The target was a profilin-5-like protein from Centruroides: MSWSQYVTRLTNIPVGQGKCIFAAFHNLSDGKCFAQEPSRSPNVSPEEIKCIKRGFNSPGILFTSGVTLKGLRFVYLTSIDNTILARKRNLGCVIIKCPKLHAVLIGIYSCNETVNNVFKQMAEIVESCNYPSI

The starting binder was a 119-residue nanobody (VHH): EVQLQESGGGLVQAGGSLRLSCAASGRTSSILNVGWFRQAPGKEREFVAEIFWRNGSPYYADSVKGRFTISRDNAKNTVYLQMNSLKPEDTAVYYCAAGNLRTFSLDYWGQGTQVTVSS

A model of the two together, with the target as the first chain:
Amino acid sequence: MSWSQYVTRLTNIPVGQGKCIFAAFHNLSDGKCFAQEPSRSPNVSPEEIKCIKRGFNSPGILFTSGVTLKGLRFVYLTSIDNTILARKRNLGCVIIKCPKLHAVLIGIYSCNETVNNVFKQMAEIVESCNYPSI
Amino acid sequence: EVQLQESGGGLVQAGGSLRLSCAASGRTSSILNVGWFRQAPGKEREFVAEIFWRNGSPYYADSVKGRFTISRDNAKNTVYLQMNSLKPEDTAVYYCAAGNLRTFSLDYWGQGTQVTVSS
Repeated sequence: MSWSQYVTRLTNIPVGQGKCIFAAFHNLSDGKCFAQEPSRSPNVSPEEIKCIKRGFNSPGILFTSGVTLKGLRFVYLTSIDNTILARKRNLGCVIIKCPKLHAVLIGIYSCNETVNNVFKQMAEIVESCNYPSI
Repeated sequence: EVQLQESGGGLVQAGGSLRLSCAASGRTSSILNVGWFRQAPGKEREFVAEIFWRNGSPYYADSVKGRFTISRDNAKNTVYLQMNSLKPEDTAVYYCAAGNLRTFSLDYWGQGTQVTVSS
């Protein structure tokens, strides 16, 4: 299954079942996107990924910096294992590190979803990912 | 484990108010978040509101913003849903649920409490 098919799956989940409005894979080494949906949406920048990478190593800094995605600053909520959670008004995000890929999976969801269902859908994809770094 | 008990449901006229309670007991330190969900007859269960356990950060579905307020009493391990300006379309069974801190799954559910809003 292609990386595009994974991010498309997350955006095609029915509302209320863990649907993302945006999903993307980024390489942790250079911060570049290698799949996203919607494909024509603004990207999460390599600099934003660099900040996320530092946040995984030192979560305390995220209380000050927040989590910025596509120029939108989300208020940091918590980190557990390879996962960062953050919120902004009517949006939330889940960011899961994919160690085997040397990558992160990013999901942004609207207020009609629970973080719990969004995480479940994203975690299933991370578990399915068996590929080395791109 | 965690046990949840809802209370405060009832019959109310449109424009009225109700306050629902969700009392948590057991290993409450294992809670990530507590959410309120509702299910009307013939419809799918839908998200209403949630609050993160440790920092009290609230989040609301569009349909209830400005009318409903979620809060937590730390001393009582109880989450409240203040429902104002109630409408007939708010009629449903309301459930509270708690997310497991380690799995993020909504592992713990209450039995539900009926809210009926008459026109």

The site combined strands, a helix and nearby loops of the target. Leu77, Ile80 and Leu85 on the strands offered hydrophobic surface, as did Val115 and Phe119 on the helix. Polar features included Arg87 on a strand, Asn116 on the helix and the loop from Cys111 to Thr114.

In the starting model, the nanobody's CDR3 loop laid Phe104 against target Ile80, Thr83, Leu85 and Phe119. From CDR2, Glu50 formed a salt bridge with target Arg87, and from CDR1, Asn33 hydrogen-bonded to target Asn116. Framework residues Phe37 and Phe47 rested on target Thr114. Numbering is sequential along each chain and follows no antibody scheme.

Every structure and binding outcome here came from computation, with no experimental measurement behind it. Each mutant was made from, and compared with, the best design so far, called the reference.

## Mutant 1: N33L

When introduced into CDR1 of the starting binder, N33L impaired predicted binding. Asn33 had hydrogen-bonded to target Asn116, and leucine, though similar in size, has no polar group to do the same. The mutant could not be placed reliably on the target, so the missing bond is only a likely explanation. The starting design remained the reference.

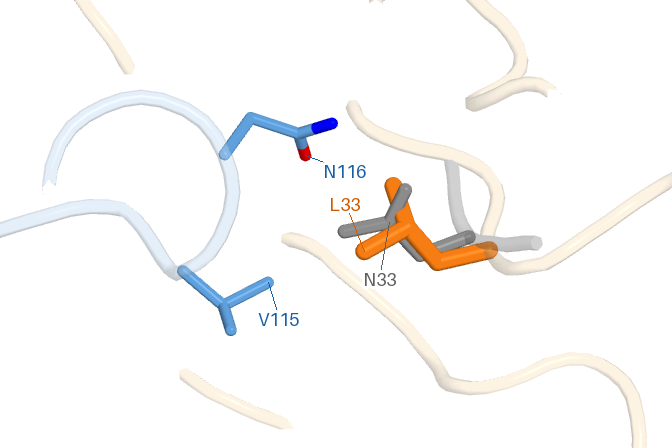
N33L beside target Val115 and Asn116, with the old side chain in gray, the new one in orange and target residues in blue. In every panel, a dashed line is a polar contact in that particular model; a bond that most other predictions lack is treated as absent in the text.

## Mutant 2: S105R

In the S105R mutant, predicted recognition of the target was far better. Ser105 in CDR3 had only grazed target Asn116, while the longer arginine also reached Lys120 and Ala123 along the helix, though just as lightly. Elsewhere, binder Asp62 traded its packing on target Cys111 for backbone and side-chain hydrogen bonds to Asn112, and binder Phe52 lost contact with target Leu85.

The arginine's own contacts seemed too faint to explain so large a gain, which may have come from the interface settling differently. S105R was carried forward.

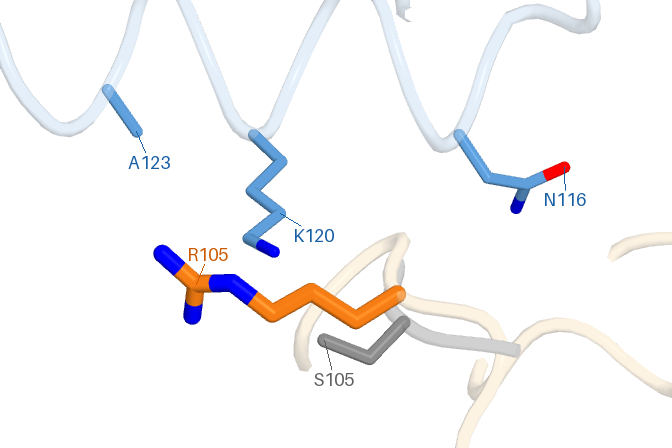
S105R with target Asn116, Lys120 and Ala123.

## Mutant 3: T103V

The computed effect of T103V on binding was strongly detrimental. Thr103 in CDR3 had merely brushed target Phe119, and the valine mutant gave no trustworthy model of the complex, so the contacts did not explain the loss. Valine swaps threonine's hydroxyl for a methyl group, and that hydroxyl may have helped shape the loop.

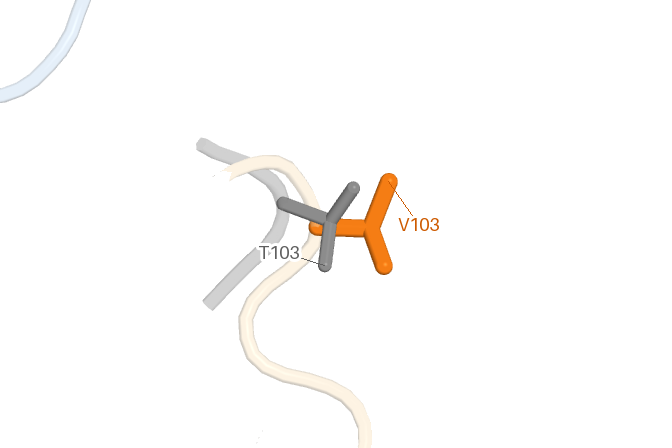
T103V, with no target residue near enough to be drawn.

## Mutant 4: L32Y

With L32Y in place, the target was predicted to be engaged far worse than by the reference. Leu32 in CDR1 had sat against target Leu85, a natural pairing of aliphatic side chains. With tyrosine, the binding arrangement became uncertain. A larger, rigid ring with a polar tip may have been a poor fit for that spot.

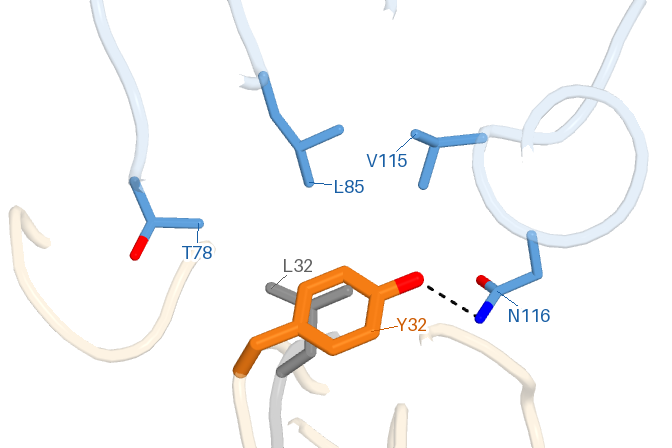
L32Y near target Thr78, Leu85, Val115 and Asn116.

## Mutant 5: F52L

Introducing F52L into CDR2 severely impaired modelled binding. Phe52 had spanned target Leu77 on a strand and Val115 on the helix. Leucine is also hydrophobic, but it probably lacked the reach and broad face to cover both. No dependable placement of the mutant emerged to confirm this, and phenylalanine stayed.

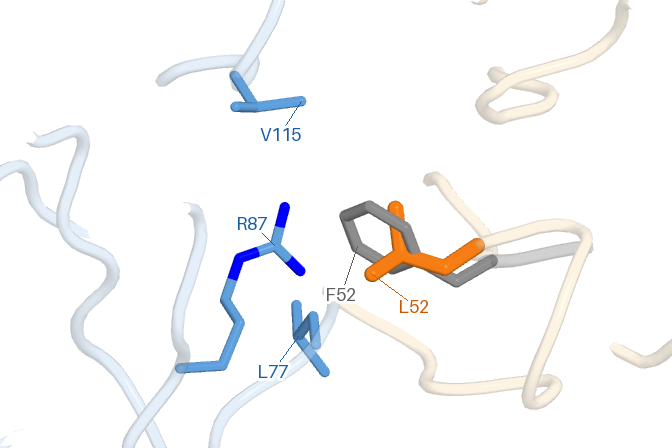
F52L with target Leu77, Arg87 and Val115.

## Mutant 6: L32K

In the L32K mutant, computed recognition of the target was far poorer. Lysine replaced the CDR1 leucine that touched target Leu85, and its own contacts could not be established. A charge is costly to bury against a hydrophobic neighbour. Together with the tyrosine result, this suggested that position 32 suited a nonpolar side chain of moderate size.

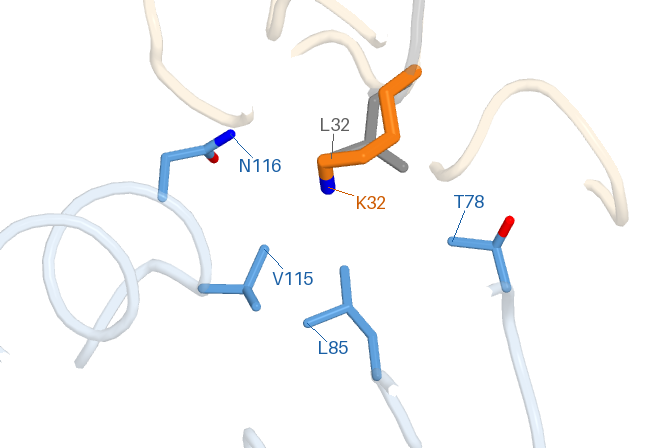
L32K laid onto the earlier design's pose, with target Thr78, Leu85, Val115 and Asn116.

## Mutant 7: N55D

The predicted effect of N55D on binding was favorable. This CDR2 position only skimmed target Leu77, whether it held asparagine or aspartate. The new contacts appeared elsewhere, with binder Arg54 settling against target Phe63 and binder Arg105 against target Lys120. One possibility is that the added negative charge helped orient neighbouring Arg54. N55D joined S105R in the reference.

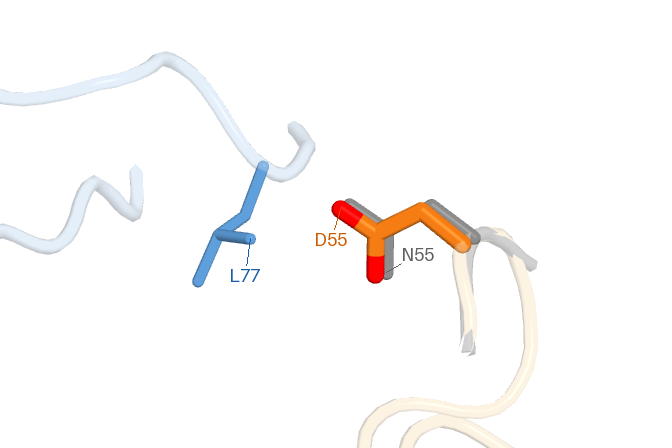
N55D next to target Leu77.

## Mutant 8: F104S

With F104S in CDR3, modelled engagement of the target was far worse than with the reference. Phe104 had covered target Ile80, Thr83, Leu85 and Phe119 while its backbone hydrogen-bonded to Asn116. The serine mutant had no convincing bound arrangement. Such a small, polar side chain would be expected to leave this largely hydrophobic patch uncovered.

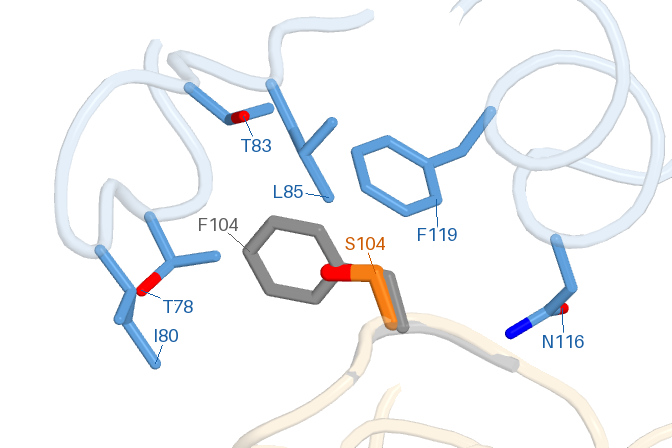
F104S overlaid on the earlier design's pose, with target Ile80, Thr83, Leu85, Asn116 and Phe119.

## Mutant 9: Y59A

When introduced into CDR2, Y59A weakened predicted binding. In the reference, Tyr59 lay against target Arg87, which alanine could scarcely reach. Packing was also lost between binder Lys65 and target Cys111, and between binder Arg105 and target Lys120. Removing the ring appeared to loosen the interface beyond its immediate surroundings, and the mutation was dropped.

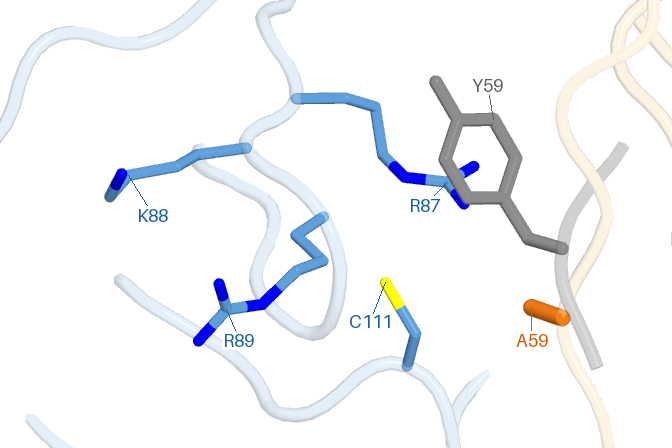
Y59A with target Arg87, Lys88, Arg89 and Cys111.

## Mutant 10: N33G

In the N33G mutant, recognition of the target was predicted to be much poorer. Glycine removed the CDR1 side chain that hydrogen-bonded to target Asn116, and the complex could not be modelled with confidence. Extra backbone flexibility may have contributed, but since leucine had also fared badly, the simplest reading was that the asparagine's amide mattered.

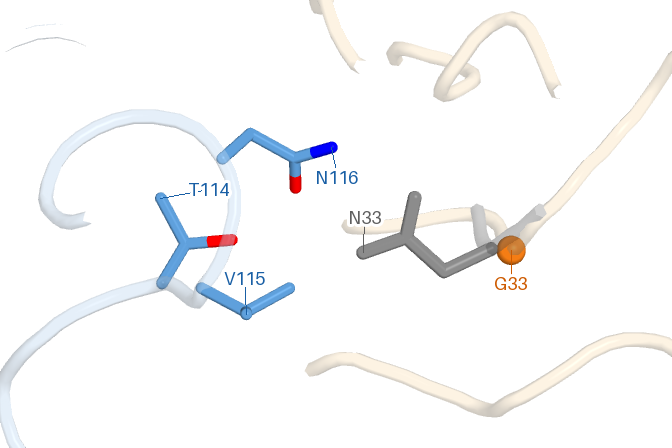
N33G placed on the earlier design's pose, with target Thr114, Val115 and Asn116.

## Mutant 11: L106T

The effect of L106T on computed binding was highly detrimental. Leu106 in CDR3 had pressed against target Asn116, whereas the shorter threonine made only glancing contact. Binder Phe47 also lost its packing on target Glu113, binder Glu50 its hydrogen bond to target Thr114, and binder Arg105 its packing on target Lys120. Leucine's bulk may therefore have helped seat the nanobody against both helix and loop.

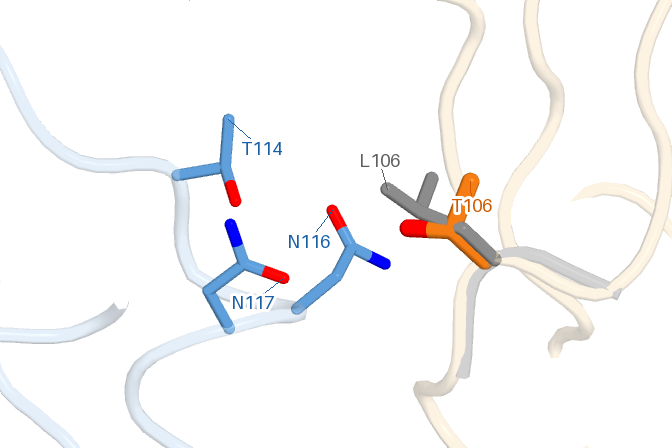
L106T beside target Thr114, Asn116 and Asn117.

## Mutant 12: F104L

With F104L in place, the target was predicted to be engaged better than by the reference. Leucine kept this CDR3 position's contacts with target Ile80, Thr83 and Phe119 and its backbone hydrogen bond to Asn116, while giving up Leu85. Binder Arg105 gained packing on target Phe119, and binder Arg54 came away from target Phe63.

Set beside the serine result, this implied that the patch needed hydrophobic bulk but not an aromatic ring. The smaller leucine may also have made room for Arg105. F104L was kept alongside S105R and N55D.

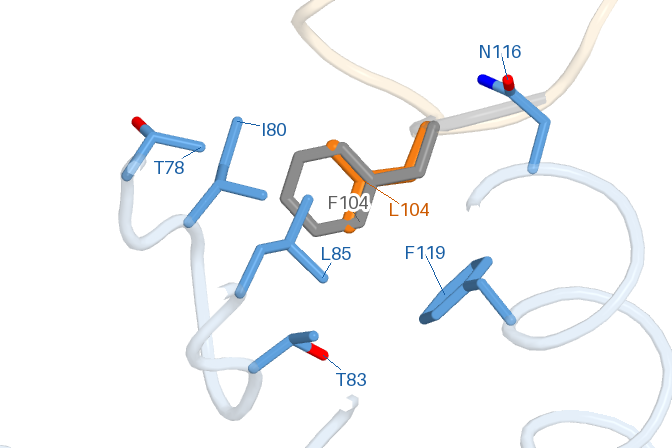
F104L among target Ile80, Thr83, Leu85, Asn116 and Phe119.

## Mutant 13: Y59F

Introducing Y59F into this binder impaired predicted binding. Phenylalanine kept the CDR2 tyrosine's contact with target Arg87 and added Asn90, Leu91, Tyr109 and Cys111. Binder Glu50 and Phe52 also gained packing, on target Thr114 and Arg87 respectively. However, binder Lys65 lost its hydrogen bond to target Asn90 and its contact with Cys111.

Broader packing was thus no guarantee of a better design. A wholly nonpolar ring may have been less suited to these polar loops, and tyrosine stayed.

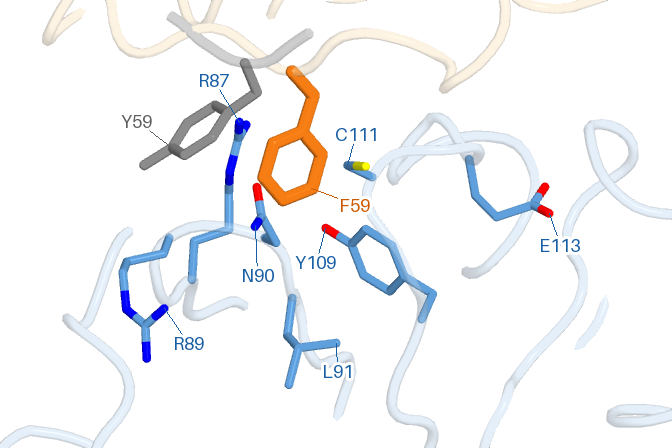
Y59F with target Arg87, Asn90, Leu91, Tyr109 and Cys111.

## Mutant 14: Y59N

In the Y59N mutant, modelled recognition of the target was essentially intact. Asparagine gave up the tyrosine's packing on target Arg87, but touched Cys111 and hydrogen-bonded to its backbone. Target Arg87 picked up packing from binder Phe52 and a hydrogen bond from the backbone of binder Pro58, while binder Glu50 lost its bond to target Thr114.

These changes appeared to cancel, and the reference was unchanged. Since alanine and phenylalanine had both done worse, a polar group may have mattered more here than a ring.

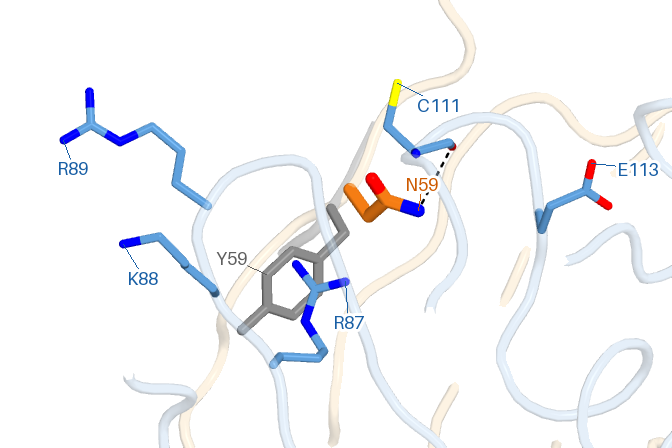
Y59N near target Arg87, Lys88, Arg89, Cys111 and Glu113.

## Mutant 15: R102Q

The predicted effect of R102Q on binding was about neutral. Arginine and glutamine at this CDR3 position both made only marginal contact with target Ile80, so the charge seemed to contribute little. The mutation was not carried forward.

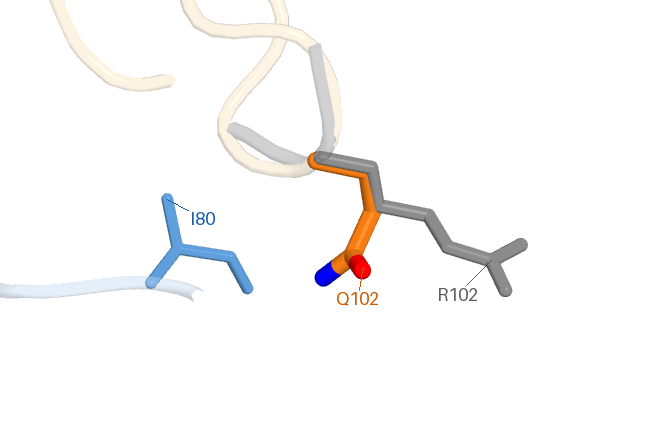
R102Q beside target Ile80.

## What the predictions favored

The best design combined N55D, F104L and S105R. Its predicted binding was far better than that of the starting nanobody, and its interface was modelled with confidence.

Its sequence was: EVQLQESGGGLVQAGGSLRLSCAASGRTSSILNVGWFRQAPGKEREFVAEIFWRDGSPYYADSVKGRFTISRDNAKNTVYLQMNSLKPEDTAVYYCAAGNLRTLRLDYWGQGTQVTVSS

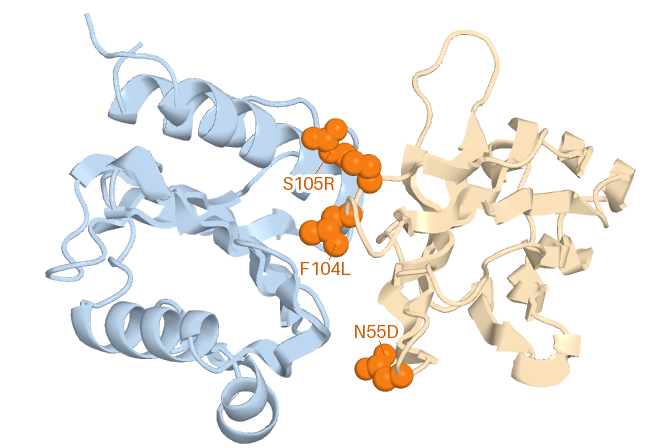
The whole final complex, with the target in pale blue, the binder in pale orange and the side chains changed by N55D, F104L and S105R as orange spheres.

The predictions favored well-sized hydrophobic side chains across the target's strands and helix. At binder position 104, facing target Ile80, Thr83 and Phe119, leucine did better than phenylalanine, and serine did far worse. Position 52, over target Leu77 and Val115, instead preferred phenylalanine to leucine. Position 32 preferred leucine to a bulky or charged replacement.

Around target Asn116, the models favored an amide at binder position 33, a backbone hydrogen bond from position 104 and leucine at 106. Binder Arg105 extended the interface to target Phe119 and Lys120. Aspartate at 55 and threonine at 103 were also preferred, despite little direct contact.

On the polar side, the best design kept binder Glu50 paired with target Arg87, and position 59 did best with a side chain able to hydrogen-bond, either tyrosine or asparagine. Framework residues Phe37, Phe47, Asp62 and Lys65 met the target's loops, although neither they nor Glu50 were tested by mutation. The predictions argued most strongly against putting small polar residues at binder positions 104 and 106, shrinking Phe52, stripping the side chain from Asn33, adding bulk or charge at 32, and replacing Thr103 with valine.